User: The target is a DUF2922 family protein from Enterococcus.

Target sequence: MTKLVAIFKTSEGKSHSWSYANPDTTKQPSEVKGLLERFAGLKLFKKDNVVLFDTVESAEYVETIETPIF

Starting nanobody, numbered sequentially: EVQLLESGGGLVQPGGSLRLSCAASGFTFRDYAMSWVRQAPGKGPEWVSGISGDGDYTYYARSVEGRFTISRDNSKNTLYLQMNSLRAEDTAVYYCAKFDLFNPSPSGDFFSHRGQGTLVTVSS

Predicted complex (target, then binder):
């Protein structure tokens, strides 16, 4: 299972870690960065007047392999 | 295919409460963030609330914060919106929406998969 894990700066300058399941890994890195930047640009998601997704800091794919024994 | 079916709307007096439900199918529900989006008569869509796939993070528009509570039951593939202290300005069709980061609409909207909506009318 692959997740996209992205780190955003909040509007207070703190880091907010976010993950997204089942990313489209066929997109180029610049396209993924552009999508994340567009998501942050919406400024939709706030908690206690803090914009949680203010700017994109970094992103990576994380793959987890589960091999069942039973 | 993605299917979303909203329910629970109705007529309610100001100060009243309603609980909306959304039955989801056609995708792995627990993997996706979900939102409620509403559209008042004669107005454009307004994002209301969002919740992460695991439910650990909830988000609210300022206009509803403290009054509405989003939740989900991943074992039942169901999204909820508990609406308290309803006001006339909350009158709208409420849509359940699946968040899709990689397939946004041409207009930049990440909530391209929506149900048919459920009407909430707040009137005395």
């Amino acid at each position: 299972m692959t997740k996209l894990v992205a780190i955003f700066k909040t509007s207070e300058g703190k880091s907010h870690s976010w993950s997204y399941a089942n990313p489209d890994t066929t997109k180029q890195p610049s396209e993924v960065k552009g999508l994340l930047e567009r998501f942050a640009g919406l400024k939709l998601f706030k908690k206690d007047n803090v914009v949680l997704f203010d700017t994109v800091e970094s992103a990576e794919y994380v793959e987890t392999i589960e091999t069942p024994i039973f | 295919e993605v299917q979303l079916l909203e329910s629970g709307g109705g007529l309610v007096q100001p100060g009243g409460s309603l609980r909306l439900s959304c039955a989801a199918s056609g995708f792995t529900f627990r993997d996706y963030a979900m939102s409620w989006v509403r559209q008042a008569p004669g107005k454009g869509p307004e994002w209301v609330s969002g919740i992460s796939g695991d439910g650990d993070y909830t988000y609210y528009a300022r206009s509803v914060e403290g009054r509405f509570t989003i939740s989900r039951d991943n074992s039942k593939n169901t999204l909820y919106l508990q609406m308290n202290s309803l006001r006339a300005e909350d009158t709208a069709v409420y849509y359940c929406a699946k968040f899709d980061l990689f397939n946004p609409s041409p207009s930049g909207d990440f909530f391209s998969h929506r149900g048919q909506g459920t009407l909430v009318t707040v009137s005395s």

All structures and binding effects here are computed predictions, not experimental measurements. What does the binder mutation F102I do?

Reply: Predicted affinity is far lower than for the starting design. In the binder's CDR3, F102 lies against target L4, Y20, P23, D24, K27, V32 and L35. With isoleucine, no reliable binding pose emerges, suggesting that a smaller, branched side chain cannot replace the broad ring.

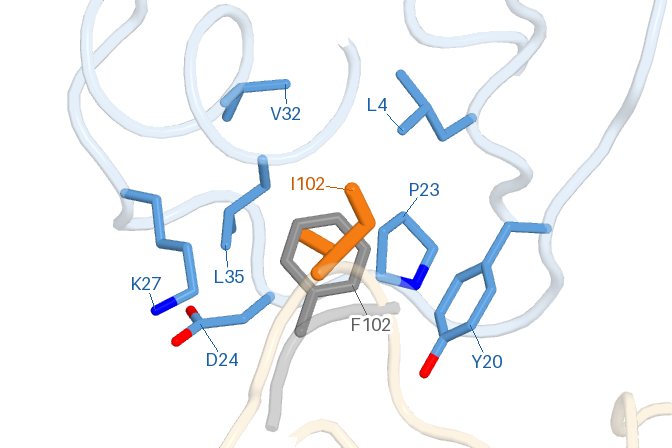
F102I is shown with the old side chain gray, the new one orange, and target residues including Y20, P23 and L35 blue. Here and below, any dashes link polar atoms that lie close in one sampled model; the text counts only contacts that most of the models share.

User: What about F102L together with F110L?

Reply: This mutant also underperforms the start by a wide margin in silico. Binder F110 normally covers target R38, F39 and L42, and with both rings replaced the nanobody cannot be placed with confidence. Hydrophobicity alone seems insufficient, though the effects of the two mutations cannot be separated.

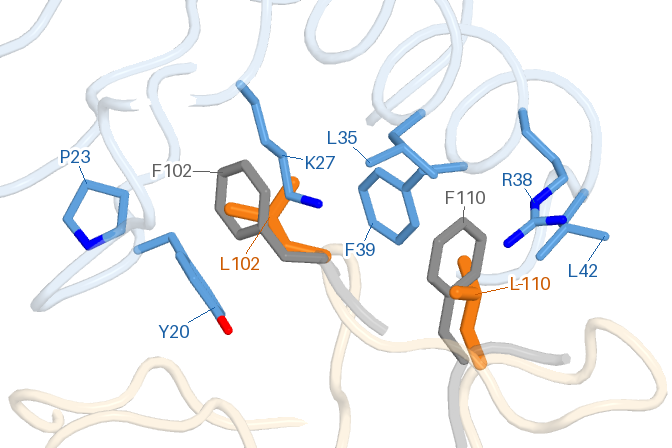
F102L and F110L appear with target Y20, P23, L35, R38, F39 and L42.

User: How does S52Y fare?

Reply: Predicted affinity is higher, making this the best design so far. The CDR2 serine has no stable contact, whereas tyrosine hydrogen-bonds to target W18 and rests against W18, F45 and F53. Reaching this aromatic patch probably explains the gain. Binder Y59 meanwhile leaves target F53, and binder E65 is no longer near the like-charged target D48.

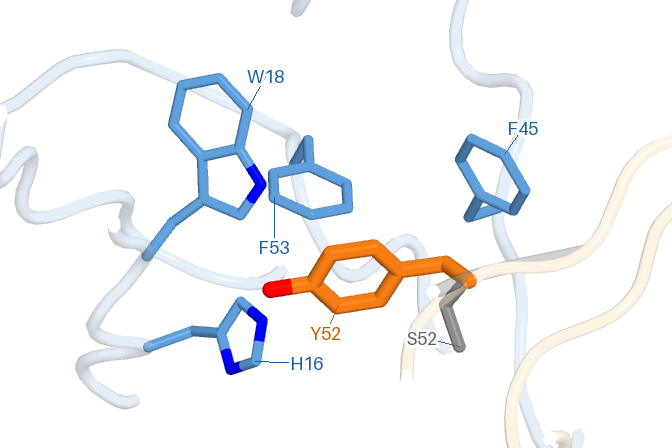
S52Y is shown near target H16, W18, F45 and F53, with the old binder overlaid on the new pose.

User: With Y52 in place, what does P104L do?

Reply: Predicted affinity is about the same, so proline stays. This CDR3 residue touches target helix residues L35 and R38. Leucine keeps only L35, and binder F102 loses target V32, apparently at little cost.

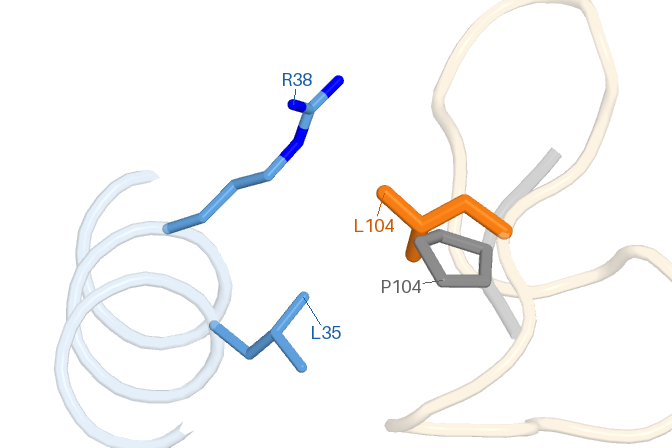
P104L is drawn beside target L35 and R38.

User: And A33I?

Reply: It outperforms the best design so far in silico and is carried forward with S52Y. Alanine in CDR1 only grazes target F45, while isoleucine reaches W18, F39 and F45. The larger nonpolar side chain likely fills spare room among these rings.

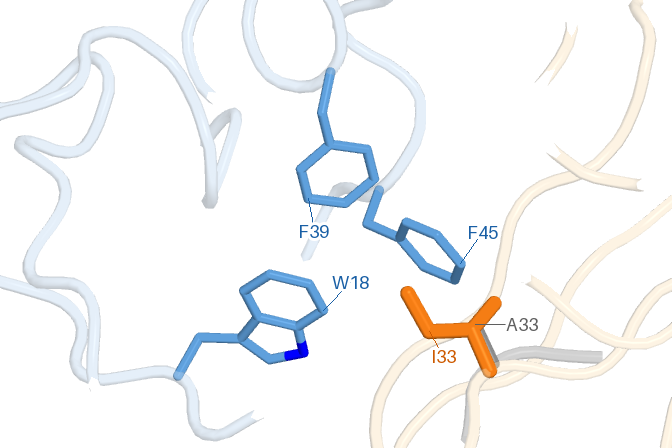
A33I appears with target W18, F39 and F45.

User: What happens with T58I and D100M?

Reply: Predicted affinity is lower, and neither is kept. Before and after, position 58 in CDR2 just brushes target F45 and K46, as position 100 in CDR3 does target Y20. Binder D31 loses target A21 while binder F102 gains contact with target L35. These shifts do not clearly explain the decline.

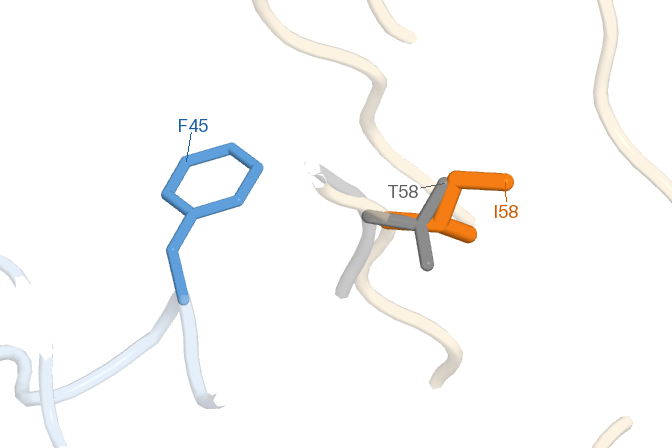
T58I is shown with target F45.

User: What comes of combining Y57M and L101Y?

Reply: The pair has much lower predicted affinity and is dropped. Y57 in CDR2 ordinarily touches target H16, K47 and L52. L101 in CDR3 nestles among target W18, Y20, L35 and L36, with a backbone hydrogen bond to Y20. The mutant has no dependable pose. Tyrosine may be too bulky for the leucine's pocket, but losing the ring at 57 could also contribute.

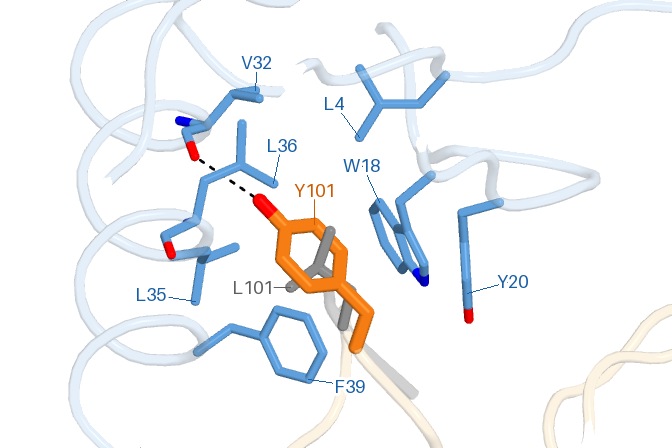
L101Y is drawn among target residues including W18, Y20, L35 and L36.

User: How about Y32I with G108W?

Reply: The mutant roughly matches the best design so far in silico and is not adopted. Replacing Y32 in CDR1 gives up packing against target Y20 and hydrogen bonds to N22 and the A21 backbone, and binder D31 also leaves A21. Position 108 in CDR3 loses its backbone hydrogen bond to target R38, but binder D109 gains a salt bridge to that arginine, which may compensate.

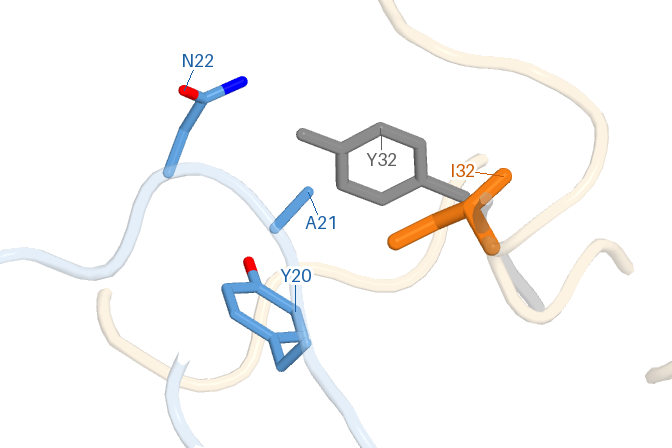
Y32I is drawn with target Y20, A21 and N22.

User: What does S105N do?

Reply: It leaves predicted affinity essentially unchanged, so serine remains. Neither side chain at this CDR3 position holds a lasting contact, and binder F102 merely trades target V32 for L35.

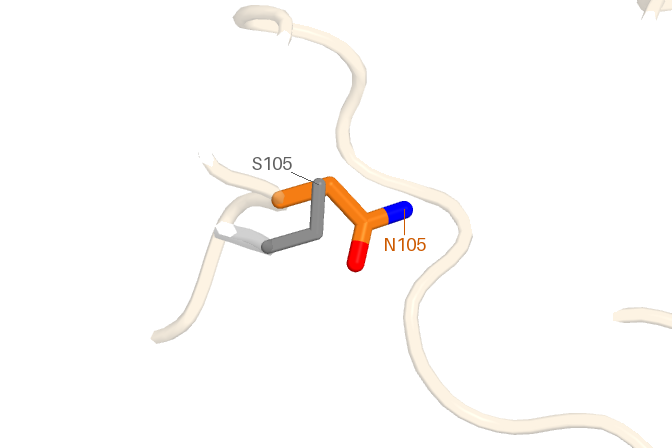
S105N is shown with no target residue close enough to draw.

User: What is the effect of P104A?

Reply: Predicted affinity is lower, so proline is retained. Where proline sits against target L35 and R38, alanine hardly reaches either. Since leucine keeps L35 and is tolerated, this position probably needs enough nonpolar bulk to meet the helix, more than it needs proline's rigidity.

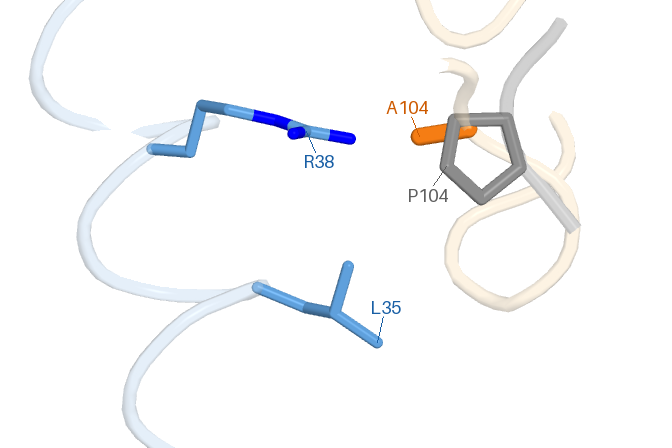
P104A appears beside target L35 and R38.

User: And Y57S with Y59I?

Reply: Together they underperform the best design so far in silico, and both CDR2 tyrosines stay. Serine at 57 loses target H16 and only skims K47 and L52, while isoleucine at 59 still meets target L44 and F45 as tyrosine does. The contacts point to lost packing at 57, though the mutations are not isolated.

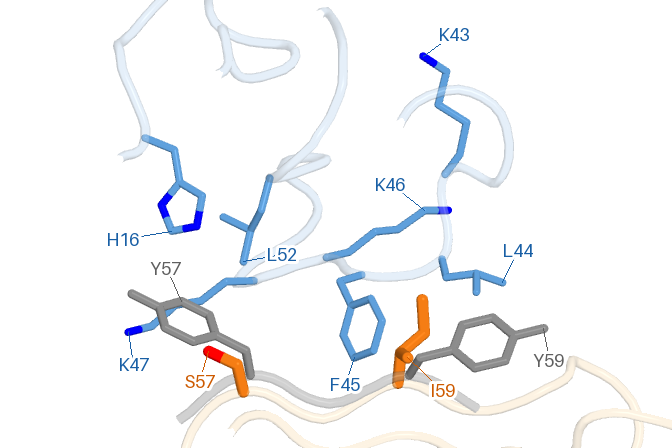
Y59I and Y57S are shown with target residues including H16, L44, F45, K47 and L52.

User: How does G108D compare?

Reply: It comes out about level in silico and is not carried forward. Glycine's backbone hydrogen bond to target R38 disappears, and aspartate finds no regular partner. As in the mutant containing G108W, binder D109 forms a salt bridge with R38, so one polar interaction may stand in for another.

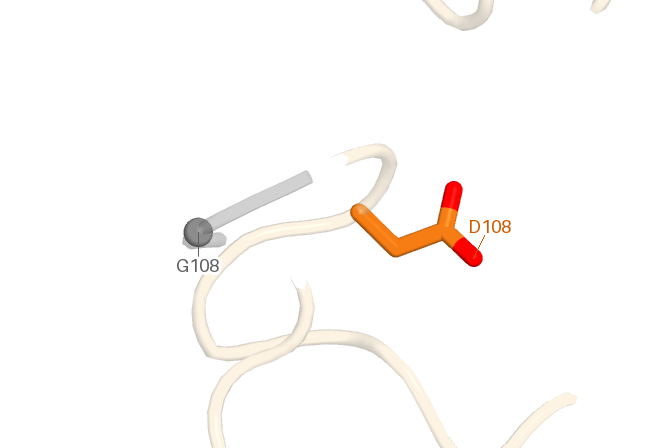
G108D appears with the old binder overlaid on the new pose and no target residue near enough to draw.

User: What about G55E plus S107G?

Reply: Predicted affinity is higher, and both mutations join the best design so far. Neither position 55 in CDR2 nor 107 in CDR3 contacts the target consistently, before or after. Elsewhere, binder Y52 gains target L52, and binder Y59 gains target K46 and K47. In exchange, binder Y32 loses its hydrogen bond to the target A21 backbone, binder I33 leaves target F39, and binder Y57 leaves target H16. The benefit may come indirectly from a shifted pose, and it cannot be assigned to either mutation.

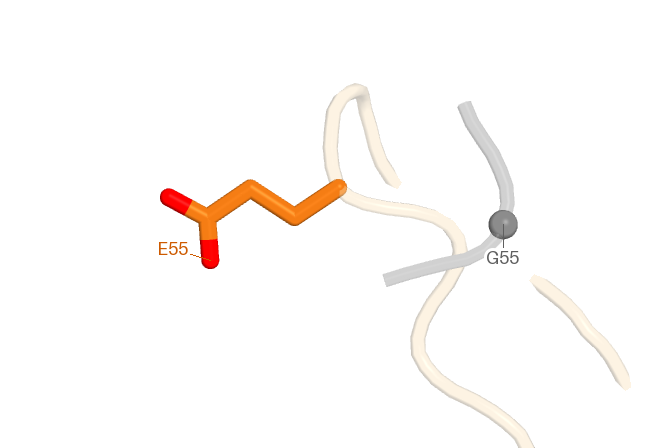
G55E is shown with the old binder superimposed on the new pose and no target residue within drawing range.

User: On that background, what does F29I do?

Reply: There is no appreciable change in predicted affinity, so phenylalanine stays. Neither residue at this CDR1 position engages the target. Binder Y32 and I33 gain contacts with target A21 and F39, respectively, while binder W47, Y52 and Y59 lose target F45, L52 and K46. These changes seem to cancel.

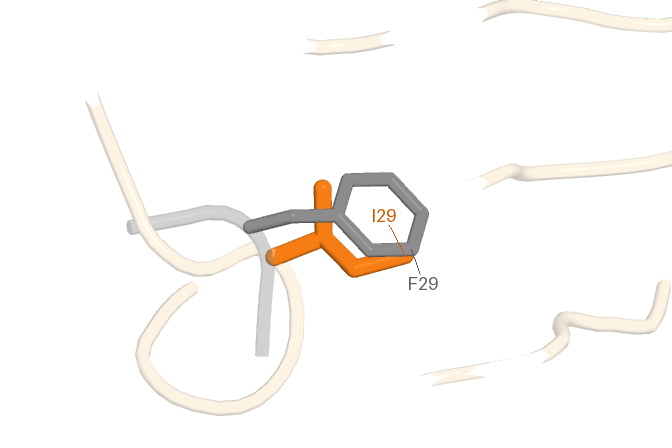
F29I is drawn without target residues, as none lies close enough.

User: How does I33E turn out?

Reply: It underperforms heavily in silico and is discarded. Glutamate hydrogen-bonds to target W18 but gives up isoleucine's packing against W18 and F45. Binder Y32 also loses target Y20, and binder Y52 loses target F45 and L52, although the binder G108 backbone gains a hydrogen bond to target R38. Placing a charge among aromatic rings probably costs more than these bonds return.

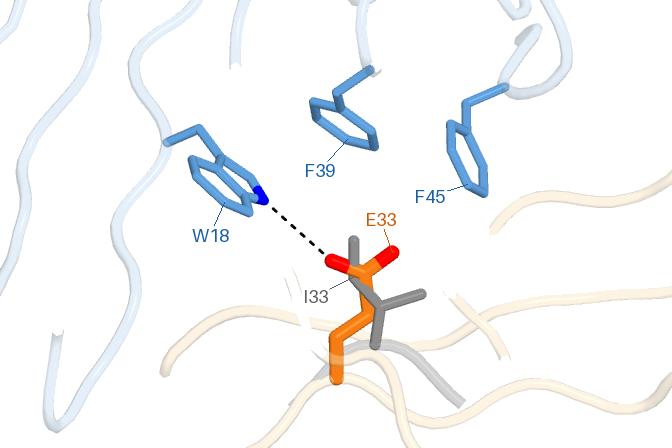
I33E appears with target W18, F39 and F45.

User: And D109E?

Reply: This mutant has lower predicted affinity, so aspartate remains. D109 in CDR3 lightly touches target L42, whereas the longer glutamate has no persistent contact. Binder Y52 loses target L52, and binder F110 loses target L35. With the charge unchanged, the cost may come from disturbed packing elsewhere.

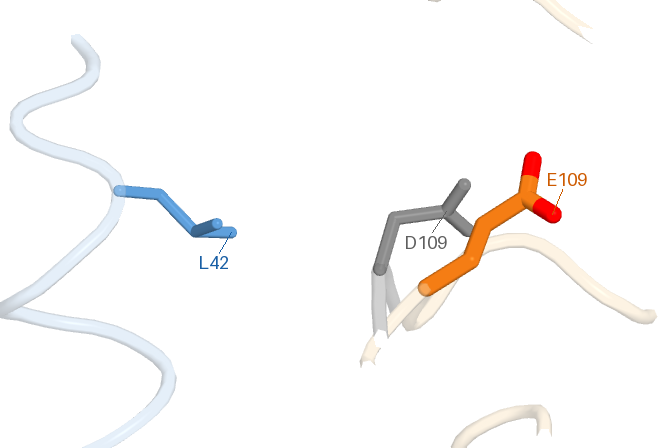
D109E is shown beside target L42.

User: What happens with Y52S and S112D?

Reply: In silico, the pair underperforms the best design so far and is not kept. Serine at 52 forfeits tyrosine's hydrogen bond to target H16 and its packing against W18, F45, L52 and F53. Position 112 in CDR3 has no stable contact either way. Binder Y59 also loses target K46 and K47, and new contacts from binder Y57, F102 and S105 apparently do not compensate. This agrees with the earlier S52Y gain, though S112D may contribute.

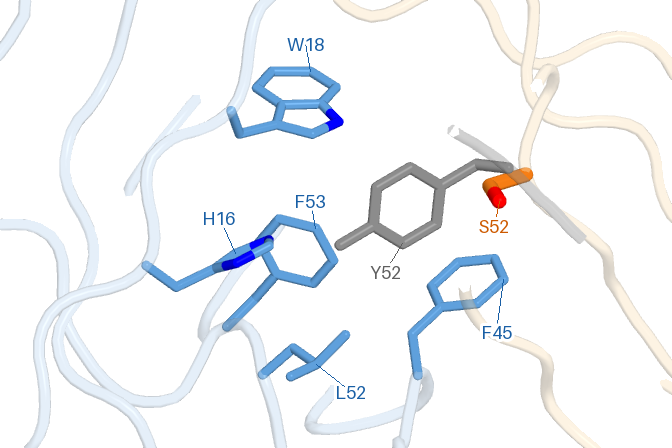
Y52S is drawn with target H16, W18, F45, L52 and F53.

User: What does I33Q do?

Reply: Predicted affinity is far lower, and isoleucine stays. Like glutamate, glutamine swaps packing against target W18 and F45 for a hydrogen bond to W18. Binder Y32 loses target Y20, while binder Y52 loses target F45 and hydrogen-bonds to the target S19 backbone instead of H16. Glutamine is neutral, so charge alone cannot explain both results; the site appears to favor a nonpolar side chain.

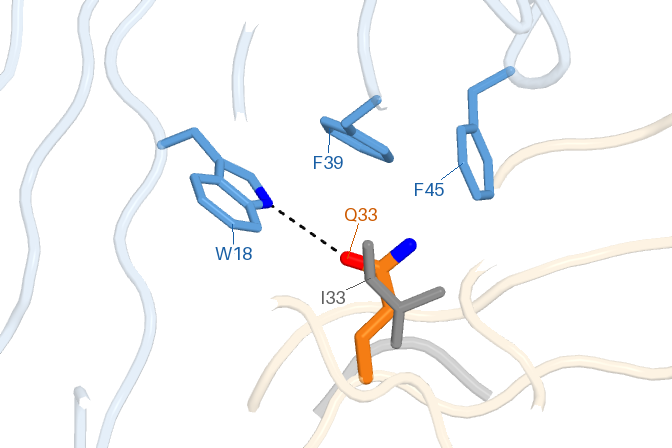
I33Q is shown with target W18, F39 and F45.

User: How about G50W with L101I?

Reply: The mutant greatly underperforms in silico, and neither mutation is adopted. Glycine at 50 in CDR2 scarcely reaches target F45, while tryptophan presses against L44 and F45. Isoleucine at 101 keeps leucine's packing partners and adds target F39, but loses the backbone hydrogen bond to Y20. Binder W47 and Y52 lose target F45 and L52, respectively, and binder F102 trades target L35 for L4. Tryptophan may crowd its neighbors, or isoleucine's branching may distort the loop.

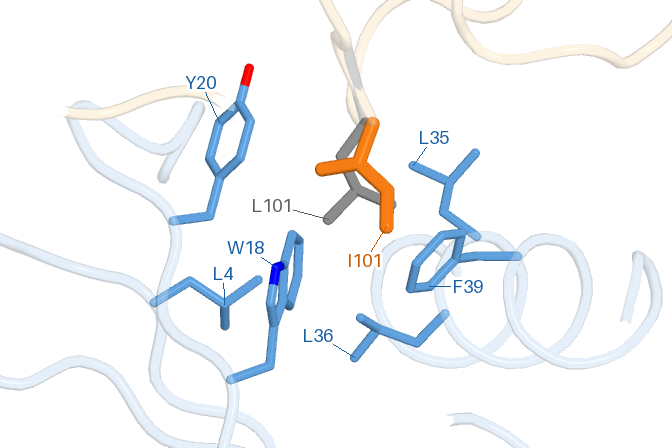
L101I appears among target L4, W18, Y20, L35, L36 and F39.

User: Which design is best overall?

Reply: The nanobody carrying A33I, S52Y, G55E and S107G. Its predicted affinity is far higher than that of the start, and its interface is modelled with confidence.

Final sequence: EVQLLESGGGLVQPGGSLRLSCAASGFTFRDYIMSWVRQAPGKGPEWVSGIYGDEDYTYYARSVEGRFTISRDNSKNTLYLQMNSLRAEDTAVYYCAKFDLFNPSPGGDFFSHRGQGTLVTVSS

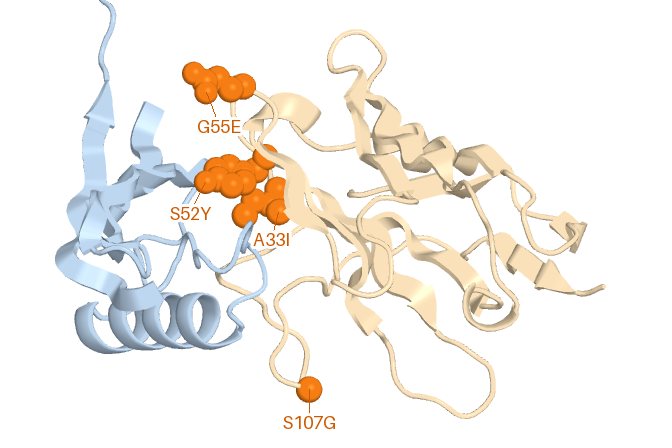
The final complex shows the target in pale blue and the binder in pale orange, with side chains that differ from the start as orange spheres.

User: What does this target want from a binder?

Reply: The predictions favor well-fitted hydrophobic coverage of target W18, Y20, F45 and the helix around L35 and F39. Binder CDR3 supplies much of it through F99, L101, F102 and F110. They favor keeping the aromatic ring at 102 and a proline or leucine at 104. Leucine at 101, with its backbone hydrogen bond, and phenylalanine at 110 also look worth keeping, though that evidence comes from double mutants.

Outside CDR3, the predictions favor nonpolar isoleucine at binder position 33 and tyrosine at 52, which both packs and hydrogen-bonds, with binder W47 and Y59 covering the target loop around F45. G55E and S107G are favored as a pair, without direct contacts.

They argue against polar or charged residues at 33, aliphatic replacements at 102, alanine at 104 and glutamate at 109. Within the aromatic patch, a new hydrogen bond is predicted to be a poor trade for lost packing.